# An antibody Fv against an Ssb-like OB fold protein

A loop methionine, with a valine on either side of it in the sequence, marks the site this antibody addresses. The target is a single-stranded DNA binding protein with an Ssb-like OB fold, from the TACK group of archaea.

Target sequence: MSDIKEGDNEINIEAEVVEKSYAREVRSKYGRVLMVADATLKDETGKITMTLWNEQVKQVMVGDKVKIENGYAKSFRNILQLSTGKYGKLTVI

Starting antibody: VH: QITLKESGPTLVKPTQTLTLTCTFSGFSLSTPGIHMSWIRQPPGKALEWLASINSNDQKYYNPSLKSRLTVTKDTSKNQVVLTMTNMDPVDTATYYCARLTMRVFDYWGQGTLVTVSS VL: DIQMTQSPSSLSTSVGDRVTITCRASQDILFLLAWYQQKPGKAPKLLIYDASKLQSGVASRFSGSGSGTDFTFTISSLQPEDVATYFCQQKNVNSPTFGQGTKLEIK

The two are predicted to dock like this:
Amino acid sequence: MSDIKEGDNEINIEAEVVEKSYAREVRSKYGRVLMVADATLKDETGKITMTLWNEQVKQVMVGDKVKIENGYAKSFRNILQLSTGKYGKLTVI
Amino acid sequence: QITLKESGPTLVKPTQTLTLTCTFSGFSLSTPGIHMSWIRQPPGKALEWLASINSNDQKYYNPSLKSRLTVTKDTSKNQVVLTMTNMDPVDTATYYCARLTMRVFDYWGQGTLVTVSS
Amino acid sequence: DIQMTQSPSSLSTSVGDRVTITCRASQDILFLLAWYQQKPGKAPKLLIYDASKLQSGVASRFSGSGSGTDFTFTISSLQPEDVATYFCQQKNVNSPTFGQGTKLEIK
């Protein structure tokens, strides 16, 4: 986890959810309302912020172990963030 | 058909430890995303979540009661066990086991009334 | 910790009447709210999830609405078998909390 950098893709990790923000609404560029929350993932090497979208927000609880397949990392307001996007997958394991 | 059933003592004395077992069928706790939960309801009062356990043996506790609670599972027997220490008359309640899926309790056992008195 | 407050605490009405129960969250929970029915001496039953979505096998006279902090549960035409306590549950955070319940009776 600690080796993840901005622009990385095909990220595959397992981590524990140690924090999660309250769910909130945002609008897409097409005006669609999306549900979003931020989670803090932790493994033995460190922590990373992950953006959760729509159904992911409902599925994930603090204390869950999650598996990310084909994730990508990008900075938003100088904070490195992990996401599945439309090509990756989040599984609560 | 999904079923859940609580079993254990119906009367305990103050300071004793309560042990309750939930036996379930119709699904496996090895399925990711499913949690088995314990919830209690004192007579005439609101439901109170106590503890949950998932397929990966991750355990979740109500913070106000965490020091008194232990939840464990036996996946091969389809059982979840709650242990609650130092029982007091205020702990008199109906204790339910319930399945937690997508953060809602979609299946519940019939409940077992546990009375704590001398 | 998110507190859920229901209103009214009890309600007595007639068969065929429209019943409305409200639930208020202490902070914004979007639509992340469920409603349960608990008949006397029985375990709770999930009726509605995500504020307005009807659980499979639940009669269509039950409905829910609302978002943010204010939520409404409705029985369009009360039936005798609907005598129960109804309560809400927030699912915005990991420690689920329940409303104190609304006891519904037939007068």
């Amino acid at each position: 986890m600690s080796d993840i950098k901005e622009g990385d893709n095909e990220i595959n990790i397992e981590a524990e959810v140690v924090e999660k923000s309250y769910a909130r609404e945002v609008r897409s560029k097409y005006g669609r309302v999306l549900m979003v929350a931020d989670a803090t993932l932790k493994d033995e090497t460190g922590k990373i912020t992950m953006t959760l979208w729509n159904e992911q927000v409902k599925q994930v609880m603090v204390g869950d172990k999650v598996k990310i397949e084909n994730g990508y990392a990008k900075s938003f307001r100088n904070i490195l963030q992990l996401s599945t996007g439309k090509y990756g997958k989040l599984t609560v394991i | 058909q999904i079923t859940l059933k609580e079993s254990g003592p119906t009367l305990v004395k103050p300071t004793q430890t309560l042990t309750l077992t939930c036996t379930f069928s119709g699904f496996s706790l090895s399925t990711p995303g499913i949690h088995m939960s314990w919830i209690r309801q004192p007579p005439g009062k609101a439901l109170e979540w106590l503890a949950s356990i998932n397929s990966n043996d991750q355990k979740y506790y109500n913070p106000s009661l965490k020091s008194r609670l232990t939840v464990t599972k036996d996946t091969s027997k389809n059982q979840v066990v709650l242990t609650m220490t130092n029982m007091d008359p205020v702990d008199t309640a109906t204790y339910y086991c319930a399945r937690l899926t997508m953060r809602v309790f979609d299946y519940w056992g019939q409940g077992t009334l546990v009375t704590v008195s001398s | 910790d998110i507190q859920m407050t229901q209103s009214p605490s009890s309600l007595s009405t007639s068969v065929g009447d429209r019943v409305t129960i409200t639930c208020r969250a202490s902070q914004d929970i979007l639509f992340l709210l469920a409603w349960y029915q608990q008949k006397p001496g029985k375990a709770p039953k999930l009726l509605i999830y995500d504020a307005s979505k009807l659980q499979s096998g639940v009669a269509s006279r039950f409905s829910g609405s609302g978002s943010g902090t204010d939520f409404t549960f409705t029985i369009s035409s009360l039936q005798p078998e609907d005598v129960a306590t109804y309560f809400c549950q927030q699912k915005n955070v990991n420690s689920p909390t329940f409303g104190q319940g609304t006891k519904l009776e037939i007068k």

All structures and binding effects described here are computed, not measured. Residues are numbered sequentially along each chain, without an antibody numbering scheme.

The methionine is target Met61, which lies against the heavy-chain loops and the third light-chain loop. The light chain also covers target Tyr22 to Glu25 and Met35, and both chains reach target Lys58 on a helix. Each mutant is compared with the reference, meaning the best design so far, which is initially the starting antibody.

1. Light-chain Leu32, in CDR-L1, rests against target Met35 and Lys58. Imagine a mutant with valine in place of Leu32: how would its affinity compare? It is predicted to be lower than that of the reference. The mutant cannot be placed on the target with confidence, so its contacts are unknown, but the shorter valine may fail to reach those flexible side chains.

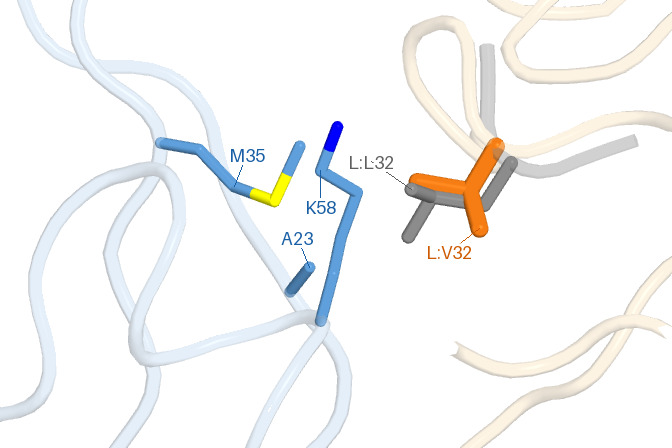
Valine in place of light-chain Leu32, with the old side chain gray, the new one orange, and target Ala23, Met35 and Lys58 blue. Here and below, any dashes link polar atoms that lie close in one sampled model; some don't hold up in repeat predictions, and the text doesn't count them.

2. Light-chain Asn92, in CDR-L3, hydrogen-bonds to the backbone of target Ala23. Could arginine in place of Asn92 weaken the interaction? Yes, it is expected to weaken it. No reliable structure emerges for this mutant, so it is only a guess that the long, charged side chain is hard to accommodate so near the target's backbone.

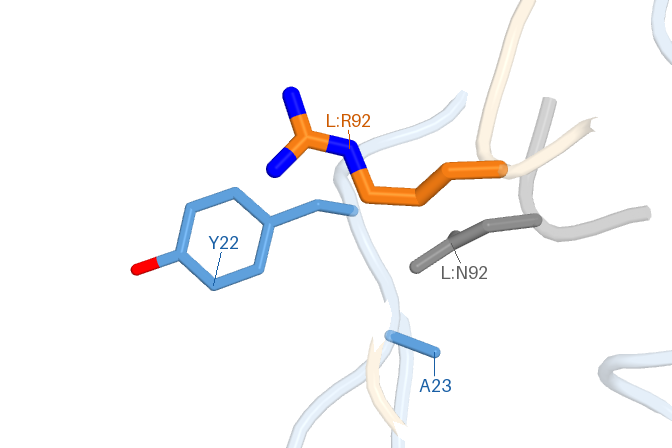
Arginine in place of light-chain Asn92, with target Tyr22 and Ala23.

3. Heavy-chain Arg103, in CDR-H3, touches target Lys58 and Met61, hydrogen-bonds to the backbone of target Val60, and lies near target Lys20. What happens to binding with methionine in place of Arg103? Predicted binding improves greatly, and this mutant becomes the reference. The new side chain retains only the contact with target Met61, and heavy-chain Tyr60 loses its hydrogen bond to the backbone of target Gly63. Relief from repulsion between the arginine and target Lys20 probably outweighs these losses.

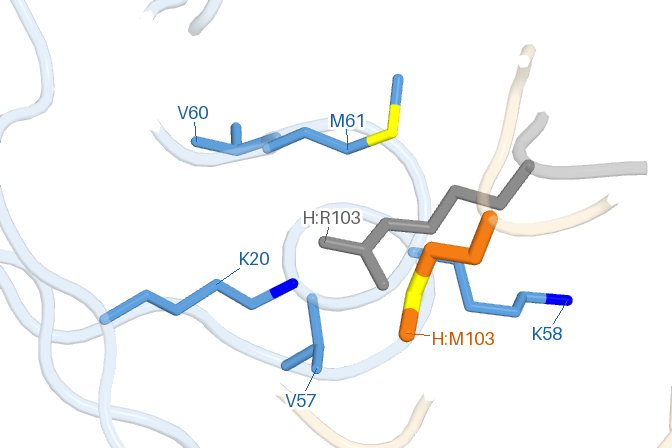
Methionine in place of heavy-chain Arg103, with target Lys20, Lys58, Val60 and Met61.

4. Light-chain Asn92 now lies against target Tyr22 and Ala23, still bonded to the alanine's backbone. Does phenylalanine in place of Asn92 compromise binding? Yes, the prediction is that it compromises it severely. The ring touches the same residues but cannot form the hydrogen bond, while heavy-chain Tyr60 regains its bond to target Gly63. A bulky, rigid ring may crowd this spot and cover a polar backbone group without offering it a partner.

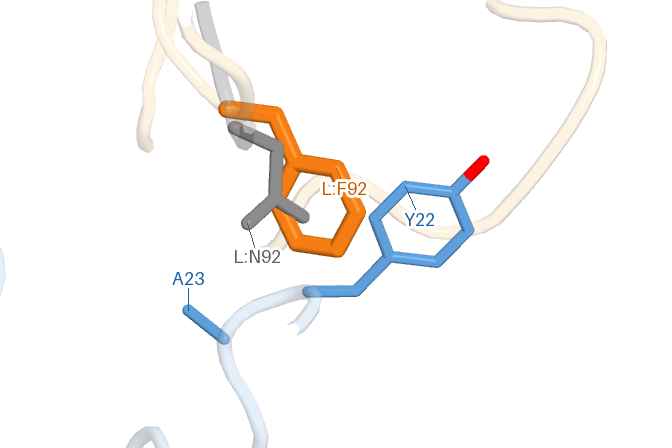
Phenylalanine in place of light-chain Asn92, with target Tyr22 and Ala23.

5. Heavy-chain His35, in CDR-H1, touches target Met61 and hydrogen-bonds to target Asp64. Heavy-chain Asn56, in CDR-H2, grazes target Gly63, Asp64, Lys65 and Ile93. Is a mutant with arginine in place of both His35 and Asn56 predicted to strengthen or weaken binding? It is predicted to weaken it greatly. Heavy-chain Arg35 keeps the methionine contact and forms a salt bridge with target Asp64, while heavy-chain Arg56 meets target Ile93 and the like-charged Lys65. Crowding or repulsion could be responsible, and the two changes cannot be judged separately.

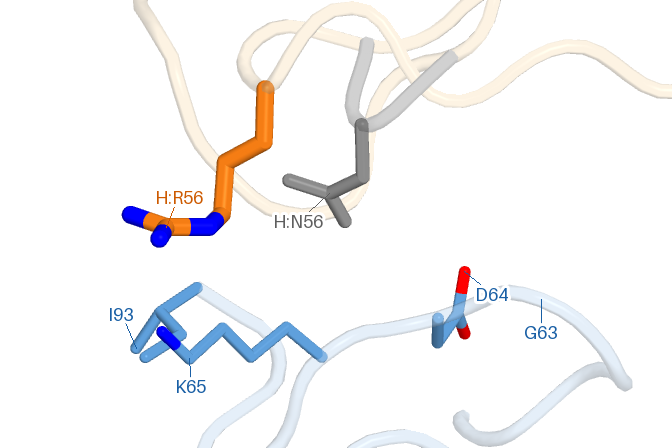
Arginine in place of heavy-chain Asn56, with target Gly63, Asp64, Lys65 and Ile93.

6. Heavy-chain Gln58, in CDR-H2, contacts target Glu16 and Gly63. If a mutant differs only by alanine in place of Gln58, how does its affinity compare? Its computed affinity is higher, and it becomes the reference. Alanine stays against target Gly63 and no longer reaches target Glu16. A methyl group may suit the close approach that glycine allows, without the cost of immobilizing a long polar side chain.

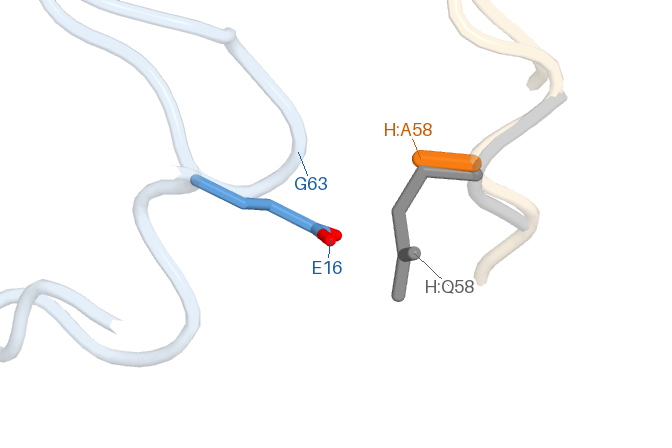
Alanine in place of heavy-chain Gln58, with target Glu16 and Gly63.

7. In this reference, heavy-chain Tyr60 of CDR-H2 only brushes target Val62. Could leucine in place of Tyr60 weaken the interaction? That is unlikely: it is predicted to strengthen it, and the change is carried forward. Leucine settles against target Val62. A smaller aliphatic side chain plausibly fits beside this loop more easily than a large aromatic one.

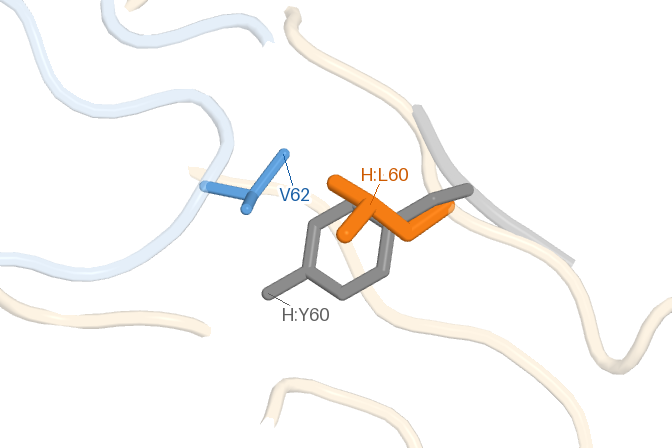
Leucine in place of heavy-chain Tyr60, with target Val62.

8. Heavy-chain Asn56 still skims target Gly63, Asp64, Lys65 and Ile93. What happens to binding with leucine in place of Asn56? Modelled binding stays about level, so the reference stands. Leucine leans on target Lys65, but this contact may be too exposed to solvent to add much.

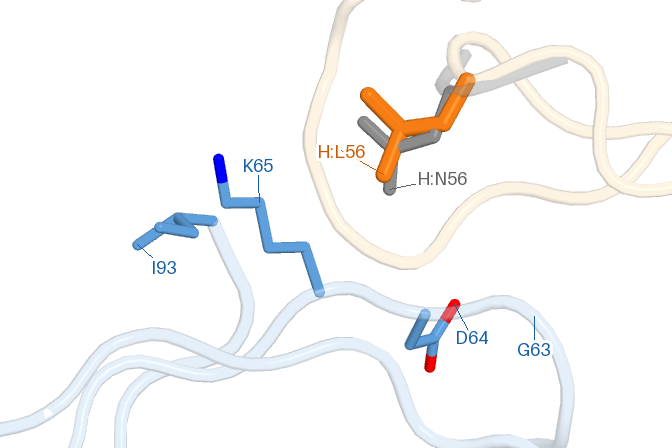
Leucine in place of heavy-chain Asn56, with target Gly63, Asp64, Lys65 and Ile93.

9. Heavy-chain Leu100, in CDR-H3, sits against target Met61. Does lysine in place of Leu100 compromise binding? No, it roughly matches the reference in the prediction, and leucine is retained. Lysine also contacts target Met61, so the hydrocarbon part of its side chain can probably stand in for leucine.

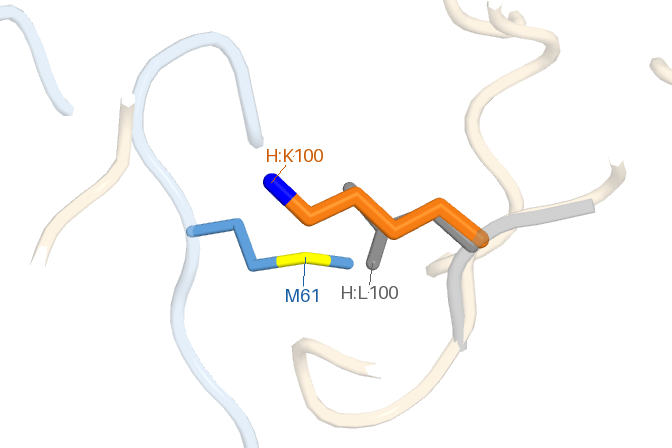
Lysine in place of heavy-chain Leu100, with target Met61.

10. Heavy-chain His35 contacts target Met61 and hydrogen-bonds to target Asp64. Is isoleucine in place of His35 predicted to strengthen or weaken binding? It is predicted to weaken it sharply. Isoleucine still touches the methionine but offers the aspartate no hydrogen bond. Heavy-chain Pro32 also parts from target Val92, and heavy-chain Met103 from target Met61. Histidine's compact, flat shape and its polarity may together seat the neighboring loops.

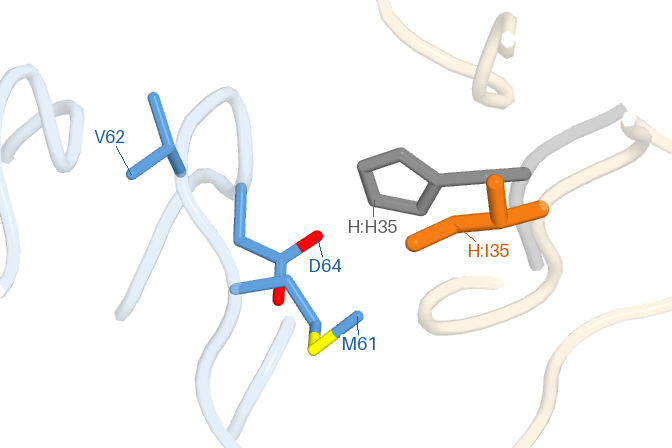
Isoleucine in place of heavy-chain His35, with target Met61, Val62 and Asp64.

11. Light-chain Asn92 touches target Tyr22 and Ala23 and bonds to the latter's backbone. Imagine glutamine in place of Asn92: how would affinity compare? Predicted affinity is roughly unchanged, and the change is not kept. Glutamine preserves those contacts and the hydrogen bond, although light-chain Leu32 loses touch with target Met35. A slightly longer neutral amide apparently serves the same role.

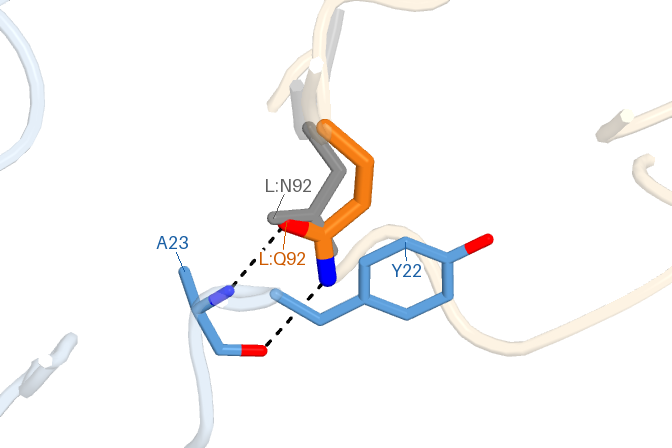
Glutamine in place of light-chain Asn92, with target Tyr22 and Ala23.

12. Heavy-chain Leu60 rests on target Val62. Could valine in place of Leu60 weaken the interaction? Probably not: it is expected to stay similar, and leucine remains. The shorter side chain scarcely reaches target Val62. This suggests that leucine's advantage over tyrosine owes more to removing the large ring than to closer packing.

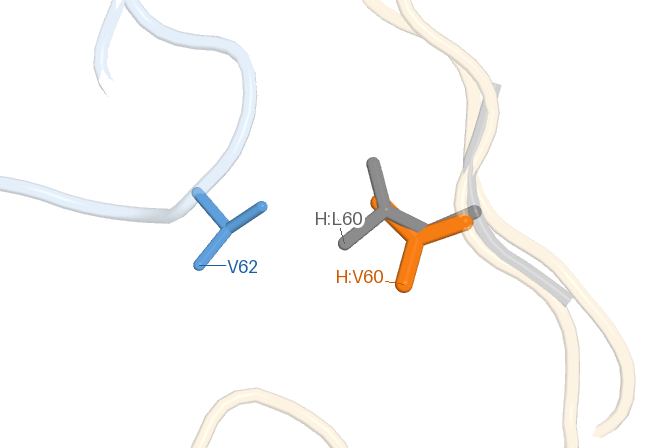
Valine in place of heavy-chain Leu60, with target Val62.

13. Light-chain Leu30, in CDR-L1, lies across target Ala23, Arg24, Glu25 and Met35. What happens to binding with tyrosine in place of Leu30? Computed binding holds about steady, leaving the reference as it is. Tyrosine contacts only target Glu25 and Met35, while heavy-chain Asn54 gains a hydrogen bond to target Asp64. The losses and the gain may offset each other.

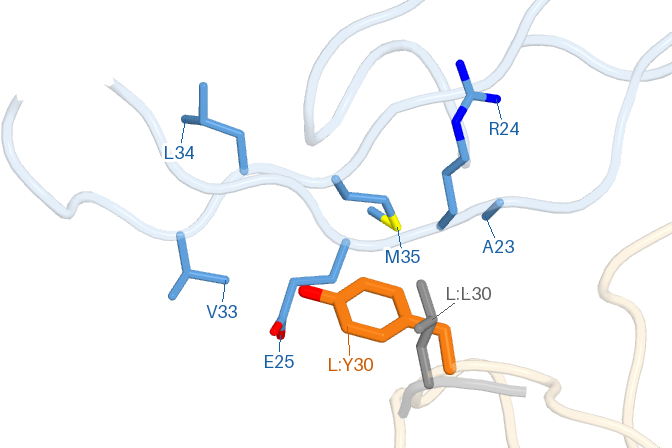
Tyrosine in place of light-chain Leu30, with target Ala23, Arg24, Glu25 and Met35.

14. Light-chain Asn94, in CDR-L3, contacts target Val62. Does isoleucine in place of Asn94 compromise binding? No, it is predicted to be about equal to the reference, which keeps asparagine. Isoleucine makes only glancing contact with target Val62, so its extra hydrophobic surface seems to go unused.

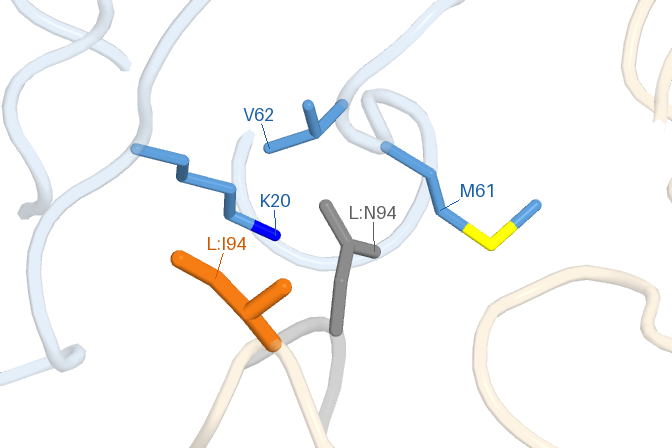
Isoleucine in place of light-chain Asn94, with target Lys20, Met61 and Val62.

15. Heavy-chain Thr101, in CDR-H3, only just reaches target Met61. Is methionine in place of Thr101 predicted to strengthen or weaken binding? Neither: predicted binding stays about the same, and threonine is kept. The longer side chain has equally slight contact with target Met61, perhaps because this position points away from the interface.

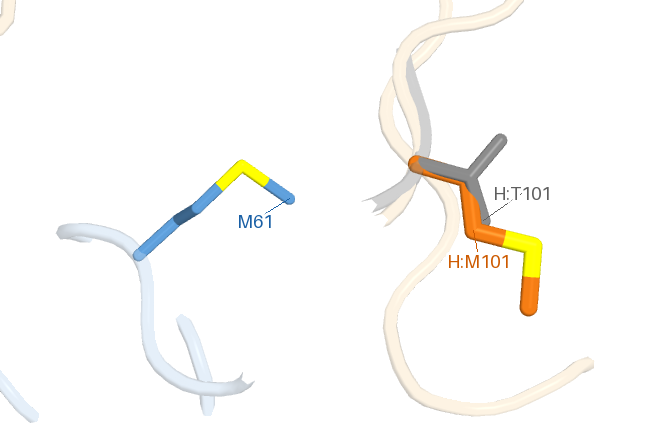
Methionine in place of heavy-chain Thr101, with target Met61.

16. In CDR-H1, heavy-chain Pro32 lies against target Val92 and Ile93, while heavy-chain His35 touches target Met61 and bonds to target Asp64. With methionine in place of Pro32 and tyrosine in place of His35, how would affinity compare? It is predicted to be far lower. The new residues keep those contacts, with methionine adding target Thr91 and tyrosine a hydrogen bond to the backbone of target Val62. However, heavy-chain Leu60 separates from target Val62, and heavy-chain Met103 from target Met61. The larger side chains may prop the surfaces apart, though neither change can be singled out.

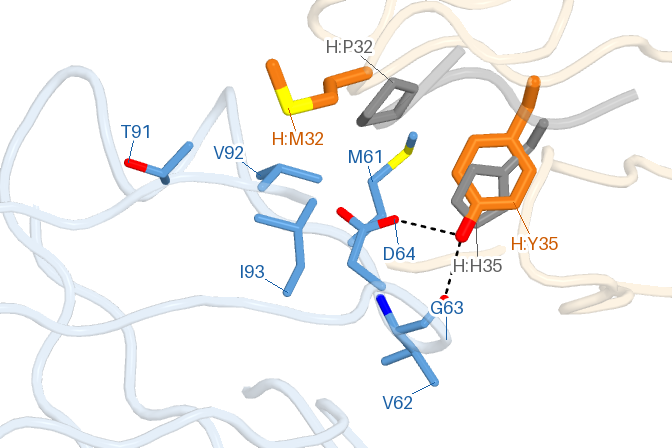
Methionine in place of heavy-chain Pro32 and tyrosine in place of heavy-chain His35, with target Met61 to Asp64 and Thr91 to Ile93.

17. Heavy-chain Asn56 grazes target Gly63 to Lys65 and Ile93. Light-chain Asn92 contacts target Tyr22 and Ala23, with its backbone hydrogen bond to the alanine. Could leucine in place of Asn56, together with serine in place of Asn92, weaken the interaction? That is unlikely: modelled binding is similar, and neither change is kept. Leucine meets target Lys65, while serine brushes target Ser21 to Ala23 without the hydrogen bond. Unless leucine compensates, that bond appears dispensable when the side chain is small and polar.

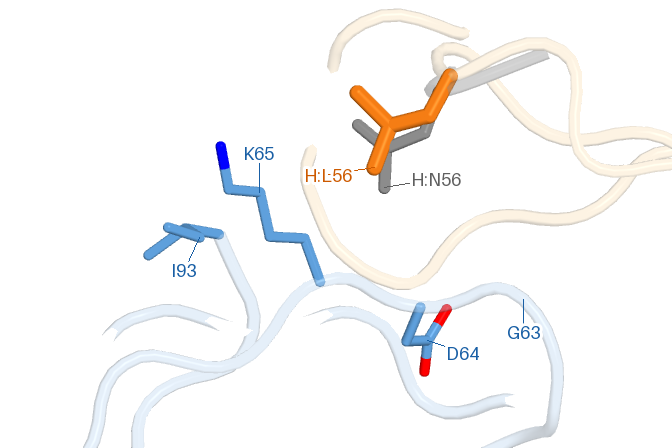
Leucine in place of heavy-chain Asn56, with target Gly63, Asp64, Lys65 and Ile93.

18. Heavy-chain Met103 touches target Lys58 and Met61 in the reference, and light-chain Val93, in CDR-L3, touches target Tyr22. What happens with glycine in place of Met103 and serine in place of Val93? Predicted binding improves, and both changes are kept. Glycine hardly contacts target Met61, while serine stays against target Tyr22. Light-chain Phe31 now reaches target Lys58, and light-chain Asn94 hydrogen-bonds to the backbone of target Lys20. Smaller residues may let the light chain settle closer, but the gain cannot be assigned to either change alone.

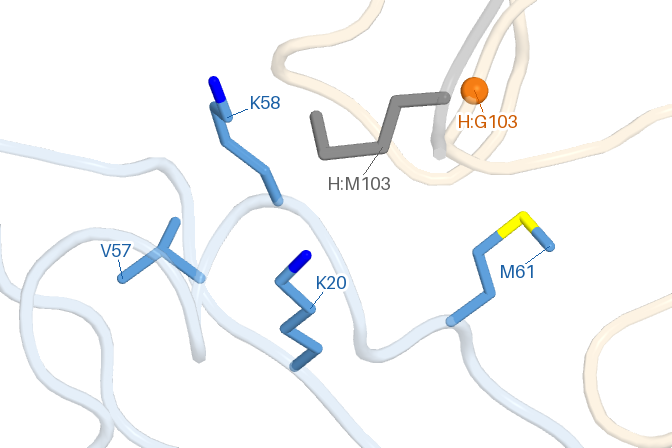
Glycine in place of heavy-chain Met103, with target Lys20, Val57, Lys58 and Met61.

Mutant 18 is the best design overall, with a confidently modelled interface and far better predicted binding than the starting antibody. It differs from the start by heavy-chain Ala58, Leu60 and Gly103 and light-chain Ser93.

Its sequence: VH: QITLKESGPTLVKPTQTLTLTCTFSGFSLSTPGIHMSWIRQPPGKALEWLASINSNDAKLYNPSLKSRLTVTKDTSKNQVVLTMTNMDPVDTATYYCARLTMGVFDYWGQGTLVTVSS VL: DIQMTQSPSSLSTSVGDRVTITCRASQDILFLLAWYQQKPGKAPKLLIYDASKLQSGVASRFSGSGSGTDFTFTISSLQPEDVATYFCQQKNSNSPTFGQGTKLEIK

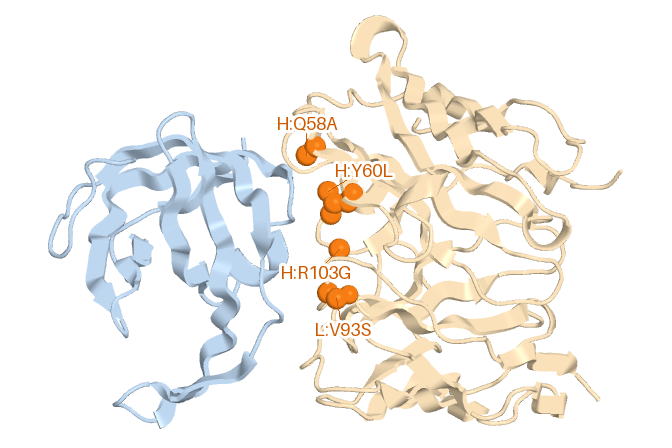
The whole final complex, with the target pale blue, the binder pale orange, and the side chains that differ from the start as orange spheres.

The predictions favor a binder that fits closely around the target's stretch from Met61 to Asp64. Heavy-chain position 35 does best with histidine, which touches the methionine and hydrogen-bonds to the aspartate. Every mutant replacing it fares far worse, although only isoleucine is tested alone. Alongside it, the predictions favor a small residue at heavy-chain 58 against target Gly63, and an aliphatic one at heavy-chain 60 beside target Val62. At heavy-chain 100, either leucine or lysine supplies contact with target Met61. Heavy-chain 103 is better uncharged, and the best design pairs glycine there with serine at light-chain 93.

On the light-chain side, position 92 favors a neutral polar residue of modest size next to target Tyr22 and Ala23. Light-chain Leu30, Phe31 and Leu32 provide hydrophobic cover for target Met35, and light-chain Asp50 forms a salt bridge with target Lys58, though its contribution is untested.

The predictions argue against positive charge near target Lys20 and possibly target Lys65, against arginine or phenylalanine at light-chain 92, and against shortening light-chain Leu32 to valine. Extra hydrophobic surface at heavy-chain 56 or 101, or at light-chain 94, brings no expected gain. At this site, removing repulsion and excess bulk appears to count for more than adding contacts.